Designing a nanobody against coproporphyrinogen III oxidase from Lentisphaera

Target, possibly one domain of the protein: MKLFYTLISLLSVQLISAEDAKPSFSEFILGKWEFDIPNAIKEQEKGLKKELPEKLKDQVRAQLEGATVIIKKDEIEVLLIASEKKLKYTVKEVGPNYIKTSITYPLGGVESRTFIYENNLLYIREGNKNYMILKKPTKQ

Starting nanobody, numbered sequentially along the chain: QVQLQESGGGLVQAGGSLRLSCAASGSIDVLSILTWYRQAPGKQREWVATMLSEDFIIYASSVEGRFTLSRDNAKNTVYLQMNSLKPEDTAVYYCNLELLLFNYWGQGTQVTVSS

Predicted structure:
Amino acid sequence: MKLFYTLISLLSVQLISAEDAKPSFSEFILGKWEFDIPNAIKEQEKGLKKELPEKLKDQVRAQLEGATVIIKKDEIEVLLIASEKKLKYTVKEVGPNYIKTSITYPLGGVESRTFIYENNLLYIREGNKNYMILKKPTKQ
Amino acid sequence: QVQLQESGGGLVQAGGSLRLSCAASGSIDVLSILTWYRQAPGKQREWVATMLSEDFIIYASSVEGRFTLSRDNAKNTVYLQMNSLKPEDTAVYYCNLELLLFNYWGQGTQVTVSS
Repeated sequence: MKLFYTLISLLSVQLISAEDAKPSFSEFILGKWEFDIPNAIKEQEKGLKKELPEKLKDQVRAQLEGATVIIKKDEIEVLLIASEKKLKYTVKEVGPNYIKTSITYPLGGVESRTFIYENNLLYIREGNKNYMILKKPTKQ
Repeated sequence: QVQLQESGGGLVQAGGSLRLSCAASGSIDVLSILTWYRQAPGKQREWVATMLSEDFIIYASSVEGRFTLSRDNAKNTVYLQMNSLKPEDTAVYYCNLELLLFNYWGQGTQVTVSS
């Protein structure tokens, strides 16, 4: 009887936790994303400490427009115009607007990446370097 | 995934030339950023040259005019042509390929320039 009420209380906590199951950040980021191309260009210019030539900016736009990133529970899929890339990741820490992850390459390399959501953009970074800057699709 | 293998290093006299190759095991995406670094014993790794596109290549000032970066897409290979070599060019040379989240390194090739 006491154990059954404890299970009912845990189920009640689970129902409250189901309302608390408003998406954790690791769940919030799941799904389809697009590149924020203006900020991708700015990030390259910051690293070079110079403005990119317009021809190169046009190439970046041409390749990233229509590209799609799909974030799954343990995998990131990047759909480029001419290729598809997949990468496994493991969540190491979950914060309110970030996760810290390990990226595992099939041939044994391991690297750290932080996924962080700020100003309606999802950054995937290590230290001061943003490897990808993503936005929600403008149309679903 | 992509593996990188450098080759073409060796011993050369000052004023000589070498061509380093970085062969990728798969296609090199047009968005790939290709960089050569070098590291002399006891020193920090030094940036040498970066190809952001076939039309946009930047060089460290210490090698500009002497080194030329190029690629052969049919062979999935990047080349570093090194001319007018100096003893201070002696280092292990590493190629790096970065594509979005993906960051690949080769194992390095030794270049030794004797005076």

All structures and binding effects here are computational predictions, not experimental measurements.

What happens with p.Ile58Leu, p.Leu100Ile and p.Asn103Leu? In CDR2, Ile58 grazes the target's Leu48. In CDR3, Leu100 lies against target Phe35, Leu80 and Met132, and Asn103 hydrogen-bonds to target Tyr105 and Glu111.

Result: A large predicted loss, with no reliable binding arrangement. Leucine cannot make the side-chain hydrogen bond to Glu111, which may contribute. The starting nanobody remains the working design.

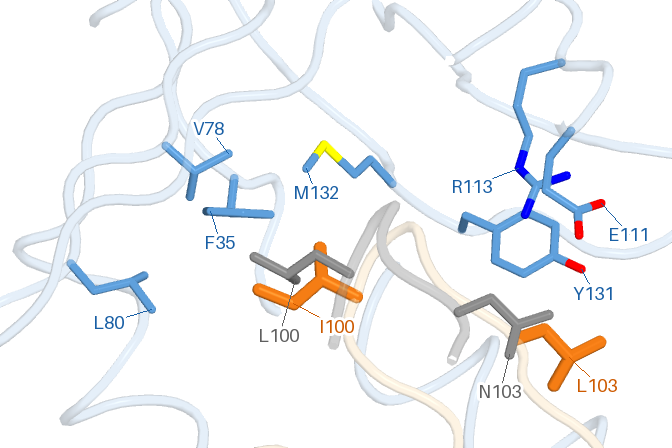
p.Leu100Ile and p.Asn103Leu with target Phe35, Leu80 and Glu111; old side chains are gray, new ones orange and target residues blue. Throughout, dashed lines are the polar contacts of just the one model drawn; some don't hold up in repeat predictions, and the text doesn't count them.

How do p.Leu31Ala, p.Leu99Ile and p.Phe102Tyr fare? Leu31 in CDR1 contacts the target's helical Gln63 and Leu64. In CDR3, Leu99 brushes target Lys85, and Phe102 covers the strand from Lys85 to Leu87.

Result: Predicted binding is greatly reduced, and the complex is uncertain. Alanine may leave a gap against the helix, though any of the three could be responsible.

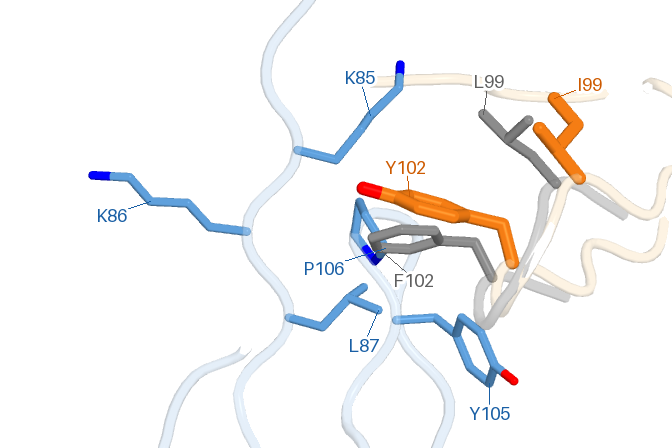
p.Phe102Tyr and p.Leu99Ile with target Lys85, Lys86 and Leu87.

What about p.Asp55Ala, p.Leu100Glu and p.Phe102Asn? Asp55 in CDR2 forms a salt bridge with the target's Lys55, while Leu100 and Phe102 supply nonpolar contact.

Result: The set is computed to be strongly unfavorable, with no dependable docking. Removing an ion pair and putting polar groups against greasy surfaces are both plausible costs.

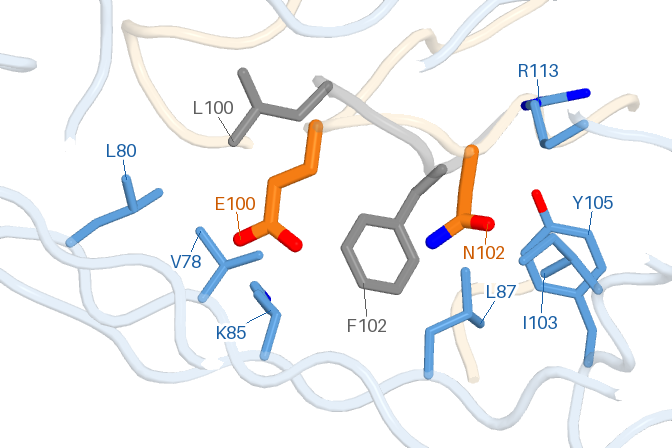
p.Leu100Glu and p.Phe102Asn, overlaid on the earlier pose, with target Leu80, Lys85 and Leu87.

What follows from p.Leu31Met, p.Leu101Gly and p.Asn103Gln? Leu31 meets the target helix and Asn103 bonds to target Glu111. Leu101 in CDR3 nestles among target Ile76, Leu87, Arg113, Ile124 and Met132, its backbone bonding to Tyr105 and Arg113.

Result: These are predicted to be highly deleterious, leaving the placement unresolved. Glycine probably empties a hydrophobic pocket and loosens the loop, although its effect is not isolated.

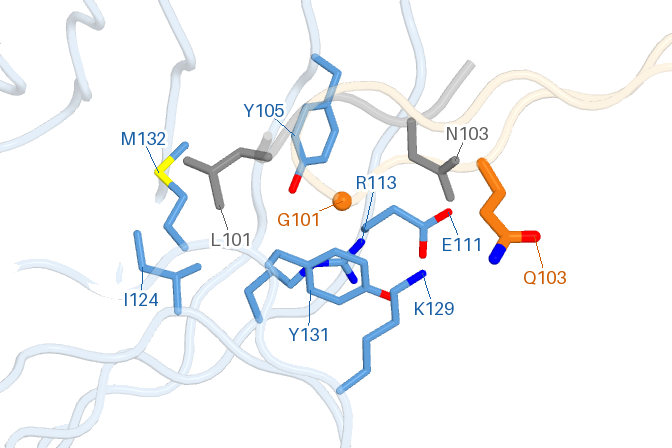
p.Leu101Gly and p.Asn103Gln with target Glu111, Arg113, Ile124 and Met132.

How does the nanobody respond to p.Ile58Lys and p.Phe102His? Ile58 is at the fringe near target Leu48, and Phe102 rests on target Lys85, Lys86 and Leu87.

Result: Predicted binding is sharply reduced, and no trustworthy complex emerges. Histidine's smaller, more polar ring may cover the strand poorly, but the added lysine could also matter.

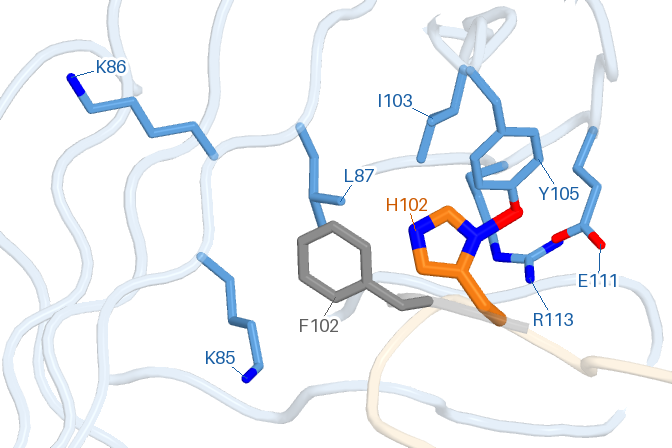
p.Phe102His with target Lys85, Lys86 and Leu87.

What do p.Leu99Phe and p.Phe102Trp do? Leu99 only skims target Lys85, and Phe102 lies along the same strand.

Result: A predicted gain, and this becomes the working design. Phe99 contacts target Leu80 and Lys85, while Trp102 keeps the strand contacts and reaches Val78. The larger side chains probably bury more nonpolar surface, though their shares cannot be separated. Binder Asp29 trades its hydrogen bond to target Ser83 for a salt bridge with Lys85; binder Val30 and Glu98 lose contact with target Gln63 and Tyr131, respectively.

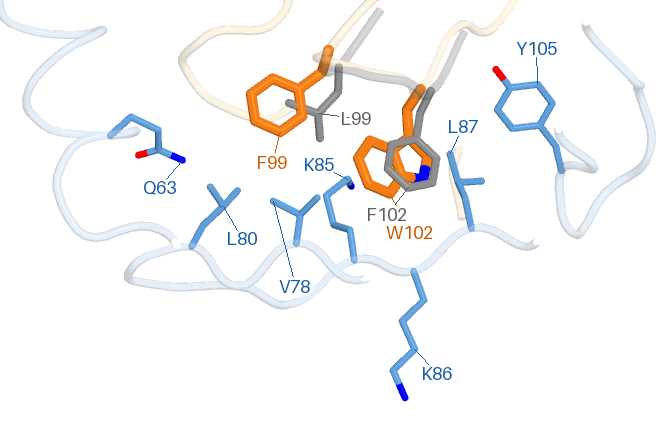
p.Phe102Trp and p.Leu99Phe with target Val78, Leu80, Lys85 and Leu87.

What is the effect of p.Phe56Tyr? This CDR2 ring currently touches Lys50 and Pro53 in a target loop.

Result: Predicted binding is essentially unchanged, so Phe56 stays. Tyrosine keeps Pro53 and exchanges Lys50 for Leu48, suggesting that the ring does the work and the hydroxyl adds little.

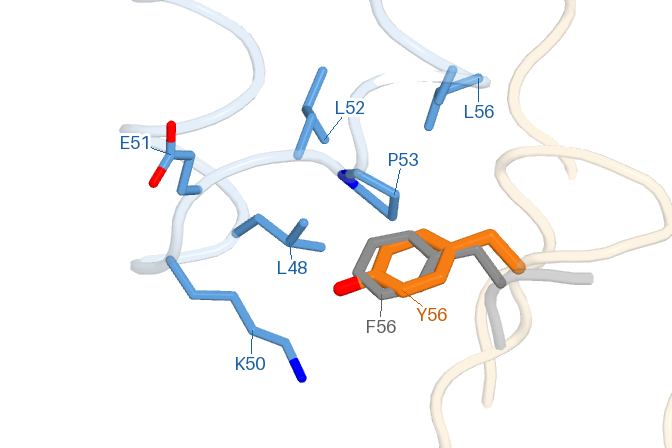
p.Phe56Tyr with target Leu48, Lys50 and Pro53.

What about p.Asn103Lys? In the working design, Asn103 hydrogen-bonds to the target's Glu111.

Result: The substitution is computed to be favorable and is carried forward. Lys103 forms a salt bridge with target Glu111, hydrogen-bonds to Tyr131 and lies against Tyr105. These interactions apparently outweigh repulsion from the nearby target Arg113. Binder Phe56 gains contact with target Leu52, while binder Gln3 and Leu52 ease away from target Leu107 and Leu48, respectively.

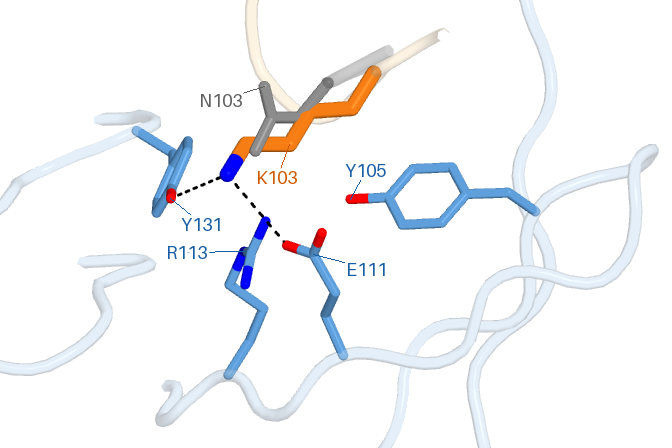
p.Asn103Lys with target Tyr105, Glu111, Arg113 and Tyr131.

How does p.Asp29Glu fare? Asp29 in CDR1 now makes only glancing contact with target Gln63 and Leu80.

Result: It is predicted to be neutral and is not kept. The longer side chain hydrogen-bonds to target Gln63, but such a bond may do little more than replace one with water.

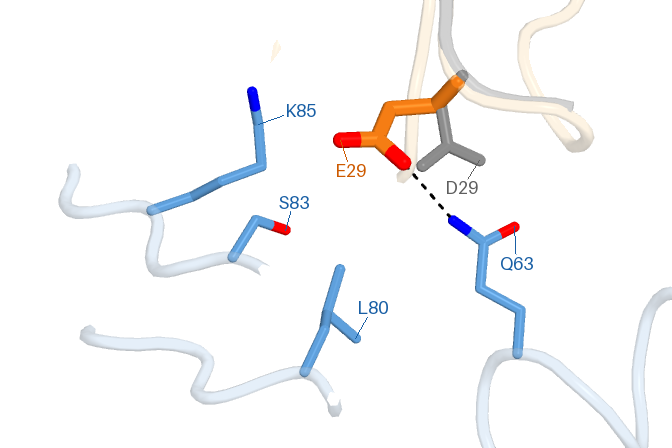
p.Asp29Glu with target Gln63, Leu80, Ser83 and Lys85.

What happens with p.Leu31Gln and p.Leu101Arg? Leu31 sits against target Gln59, Val60, Gln63 and Leu64. Leu101 occupies the pocket lined by target Leu87, Arg113, Ile124, Tyr131 and Met132.

Result: A large predicted loss, without a credible docked structure. Both substitutions put polar groups on largely hydrophobic patches, and arginine would bring positive charge close to target Arg113.

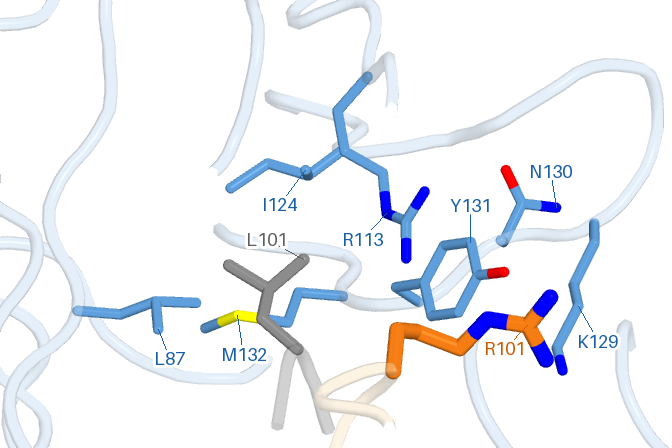
p.Leu101Arg, overlaid on the earlier pose, with target Leu87, Arg113, Ile124 and Met132.

What do p.Ser53Asn and p.Tyr104Leu bring? Ser53 in CDR2 lightly touches target Leu56 and Gln59, and Tyr104 in CDR3 grazes target Lys85.

Result: The pair is computed to be strongly unfavorable. Asn53 hydrogen-bonds to target Gln59, binder Leu52 gains contact with target Leu48 and Leu56, and Leu104 has no consistent partner. These contacts do not explain the loss.

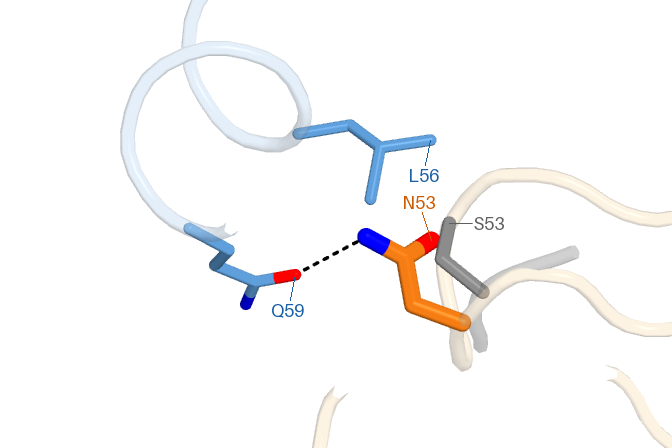
p.Ser53Asn with target Leu56 and Gln59.

How about p.Leu31Ser and p.Phe99Asp? Leu31 leans on the target helix from Gln59 to Leu64, and Phe99 on target Leu80 and Lys85.

Result: Predicted binding is greatly reduced, and the binding mode is uncertain. Both positions lose hydrophobic bulk, and any attraction between aspartate and target Lys85 apparently fails to compensate.

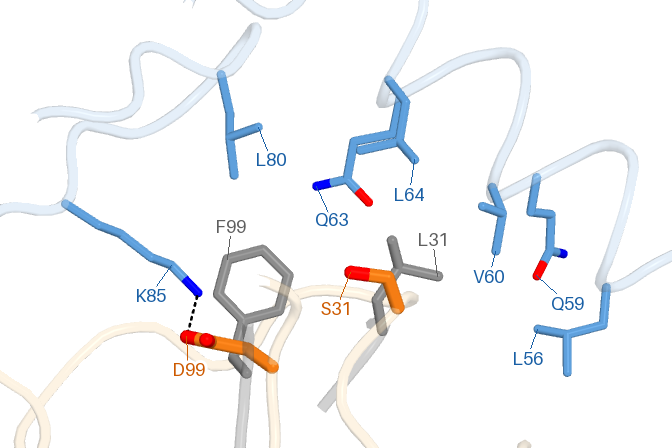
p.Leu31Ser and p.Phe99Asp with target Val60, Leu64, Leu80 and Lys85.

What does p.Phe99Asn do alone? The ring being replaced spans target Leu80 and Lys85.

Result: It is predicted to be highly deleterious, with no reliable complex. Since leucine and phenylalanine both support a modelled interface, the likely problem is a small polar group where nonpolar cover is needed.

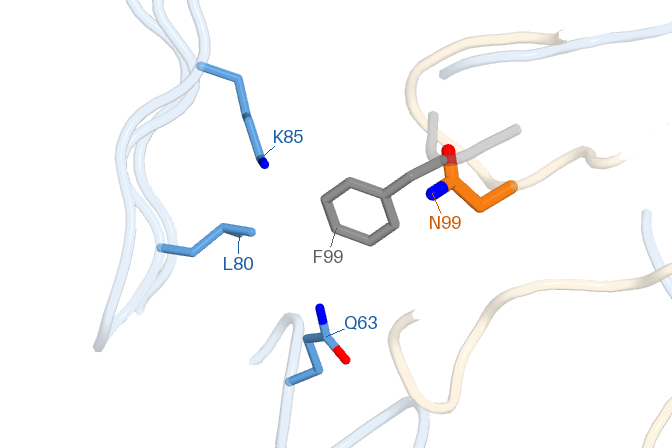
p.Phe99Asn with target Gln63, Leu80 and Lys85.

What follows from p.Asp29Glu, p.Leu52Phe and p.Leu101Ile together? Asp29 skims target Gln63 and Leu80, and Leu52 in CDR2 brushes target Gln44, Leu48 and Leu56. Leu101 fills the pocket, its backbone bonded to target Tyr105.

Result: Predicted binding is improved, and all three enter the working design. Glu29 hydrogen-bonds to target Ser83 and touches Lys85, while Phe52 settles against Leu48. Ile101 adds contact with target Ile76 and meets Arg113 through a backbone hydrogen bond; the backbone bond to Tyr105 now comes from binder Lys103. Binder Gln3 and Val30 regain their contacts. Since Glu29 alone was neutral, better packing at 52 or 101 is a plausible, unproven cause.

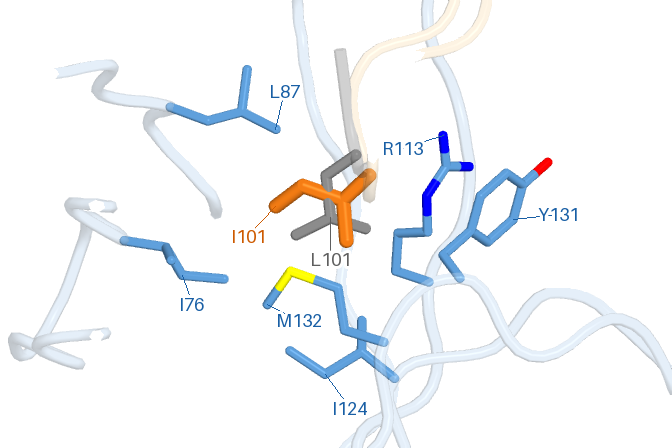
p.Leu101Ile with target Ile76, Leu87, Arg113, Ile124 and Met132.

What is the effect of p.Tyr104Gln? The binder's Tyr104 now rests against the target's Tyr105.

Result: Predicted binding is about the same, and Tyr104 is retained. Glutamine only brushes target Leu107, but binder Ile101 gains a backbone bond to Tyr105 and Lys103 lies closer against Tyr131. The aromatic contact seems dispensable.

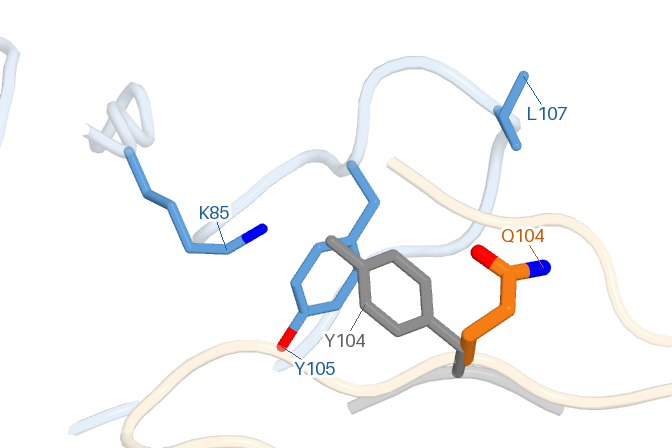
p.Tyr104Gln with target Lys85, Tyr105 and Leu107.

How do p.Phe52Ile, p.Phe56Asp and p.Ile101Val fare? Phe52 contacts target Leu48, Phe56 covers target Leu48, Lys50, Leu52 and Pro53, and Ile101 sits in the pocket.

Result: A large predicted loss, with the docking unresolved. Losing both CDR2 rings may uncover the Leu48 patch, and valine may underfill the pocket.

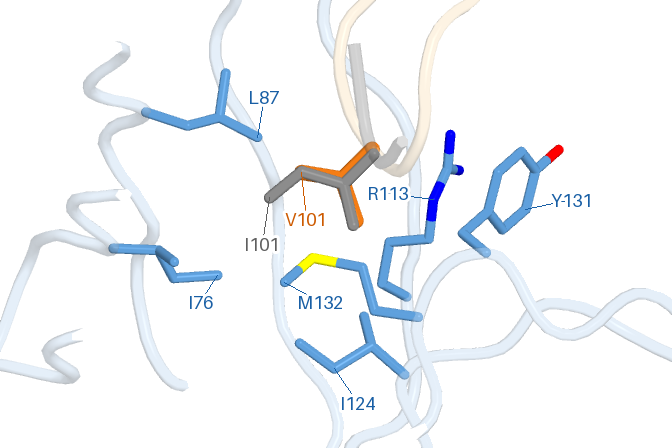
p.Ile101Val with target Ile76, Leu87, Ile124 and Met132.

What about p.Phe52Thr and p.Ile101Phe? Phe52 leans on target Leu48, and Ile101 lies among target Ile76, Leu87, Ile124, Tyr131 and Met132.

Result: The pair is computed to be strongly unfavorable and yields no convincing complex. Threonine offers less nonpolar surface and phenylalanine may crowd the pocket; either could be responsible.

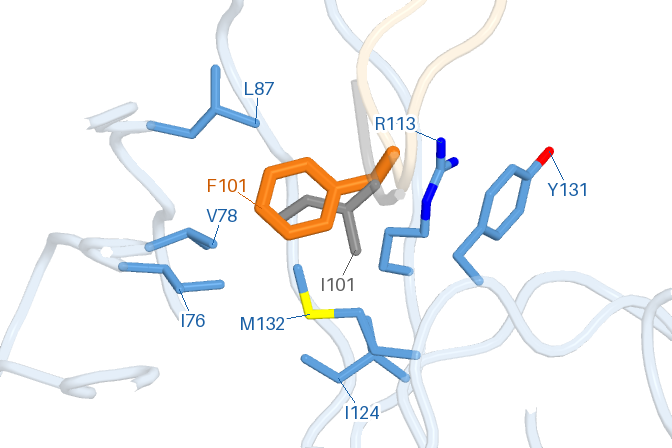
p.Ile101Phe with target Ile76, Leu87, Ile124 and Met132.

The best design overall carries p.Asp29Glu, p.Leu52Phe, p.Leu99Phe, p.Leu101Ile, p.Phe102Trp and p.Asn103Lys. It has a confidently modelled interface and a large predicted gain over the start.

Final sequence: QVQLQESGGGLVQAGGSLRLSCAASGSIEVLSILTWYRQAPGKQREWVATMFSEDFIIYASSVEGRFTLSRDNAKNTVYLQMNSLKPEDTAVYYCNLEFLIWKYWGQGTQVTVSS

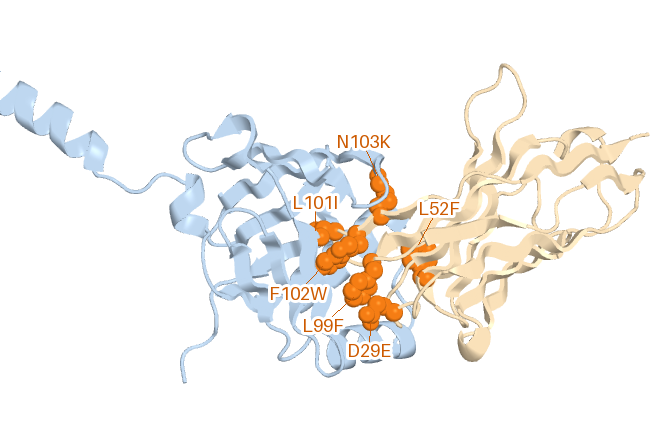
The final complex, with the target pale blue, the binder pale orange and side chains that differ from the start as orange spheres.

What does this target want from a binder? The predictions favor a hydrophobic CDR3 against its strands: Phe99 over target Leu80 and Lys85, Leu100 against Phe35 and Met132, isoleucine or leucine at 101 in the pocket around Leu87 and Ile124, and Trp102 along Val78 and Lys85 to Leu87. Charges flank this core, with binder Glu98 pairing with target Lys129, and Lys103 with Glu111 and Glu126. Lys103 is the only gain traced to a single substitution.

Around the helices, the predictions favor keeping binder Leu31 against target Val60 and Leu64, Phe52 and an aromatic residue at 56 near Leu48, and Asp55 opposite Lys55. Binder positions 29 and 104 allow some latitude.

The clearest thing to avoid is a small polar residue at 99. Designs that shrink or add polarity to 31 or 100 to 102, or put a bulky side chain at 101, also show large predicted losses, though always with other substitutions present. Added peripheral hydrogen bonds bring no predicted gain on their own.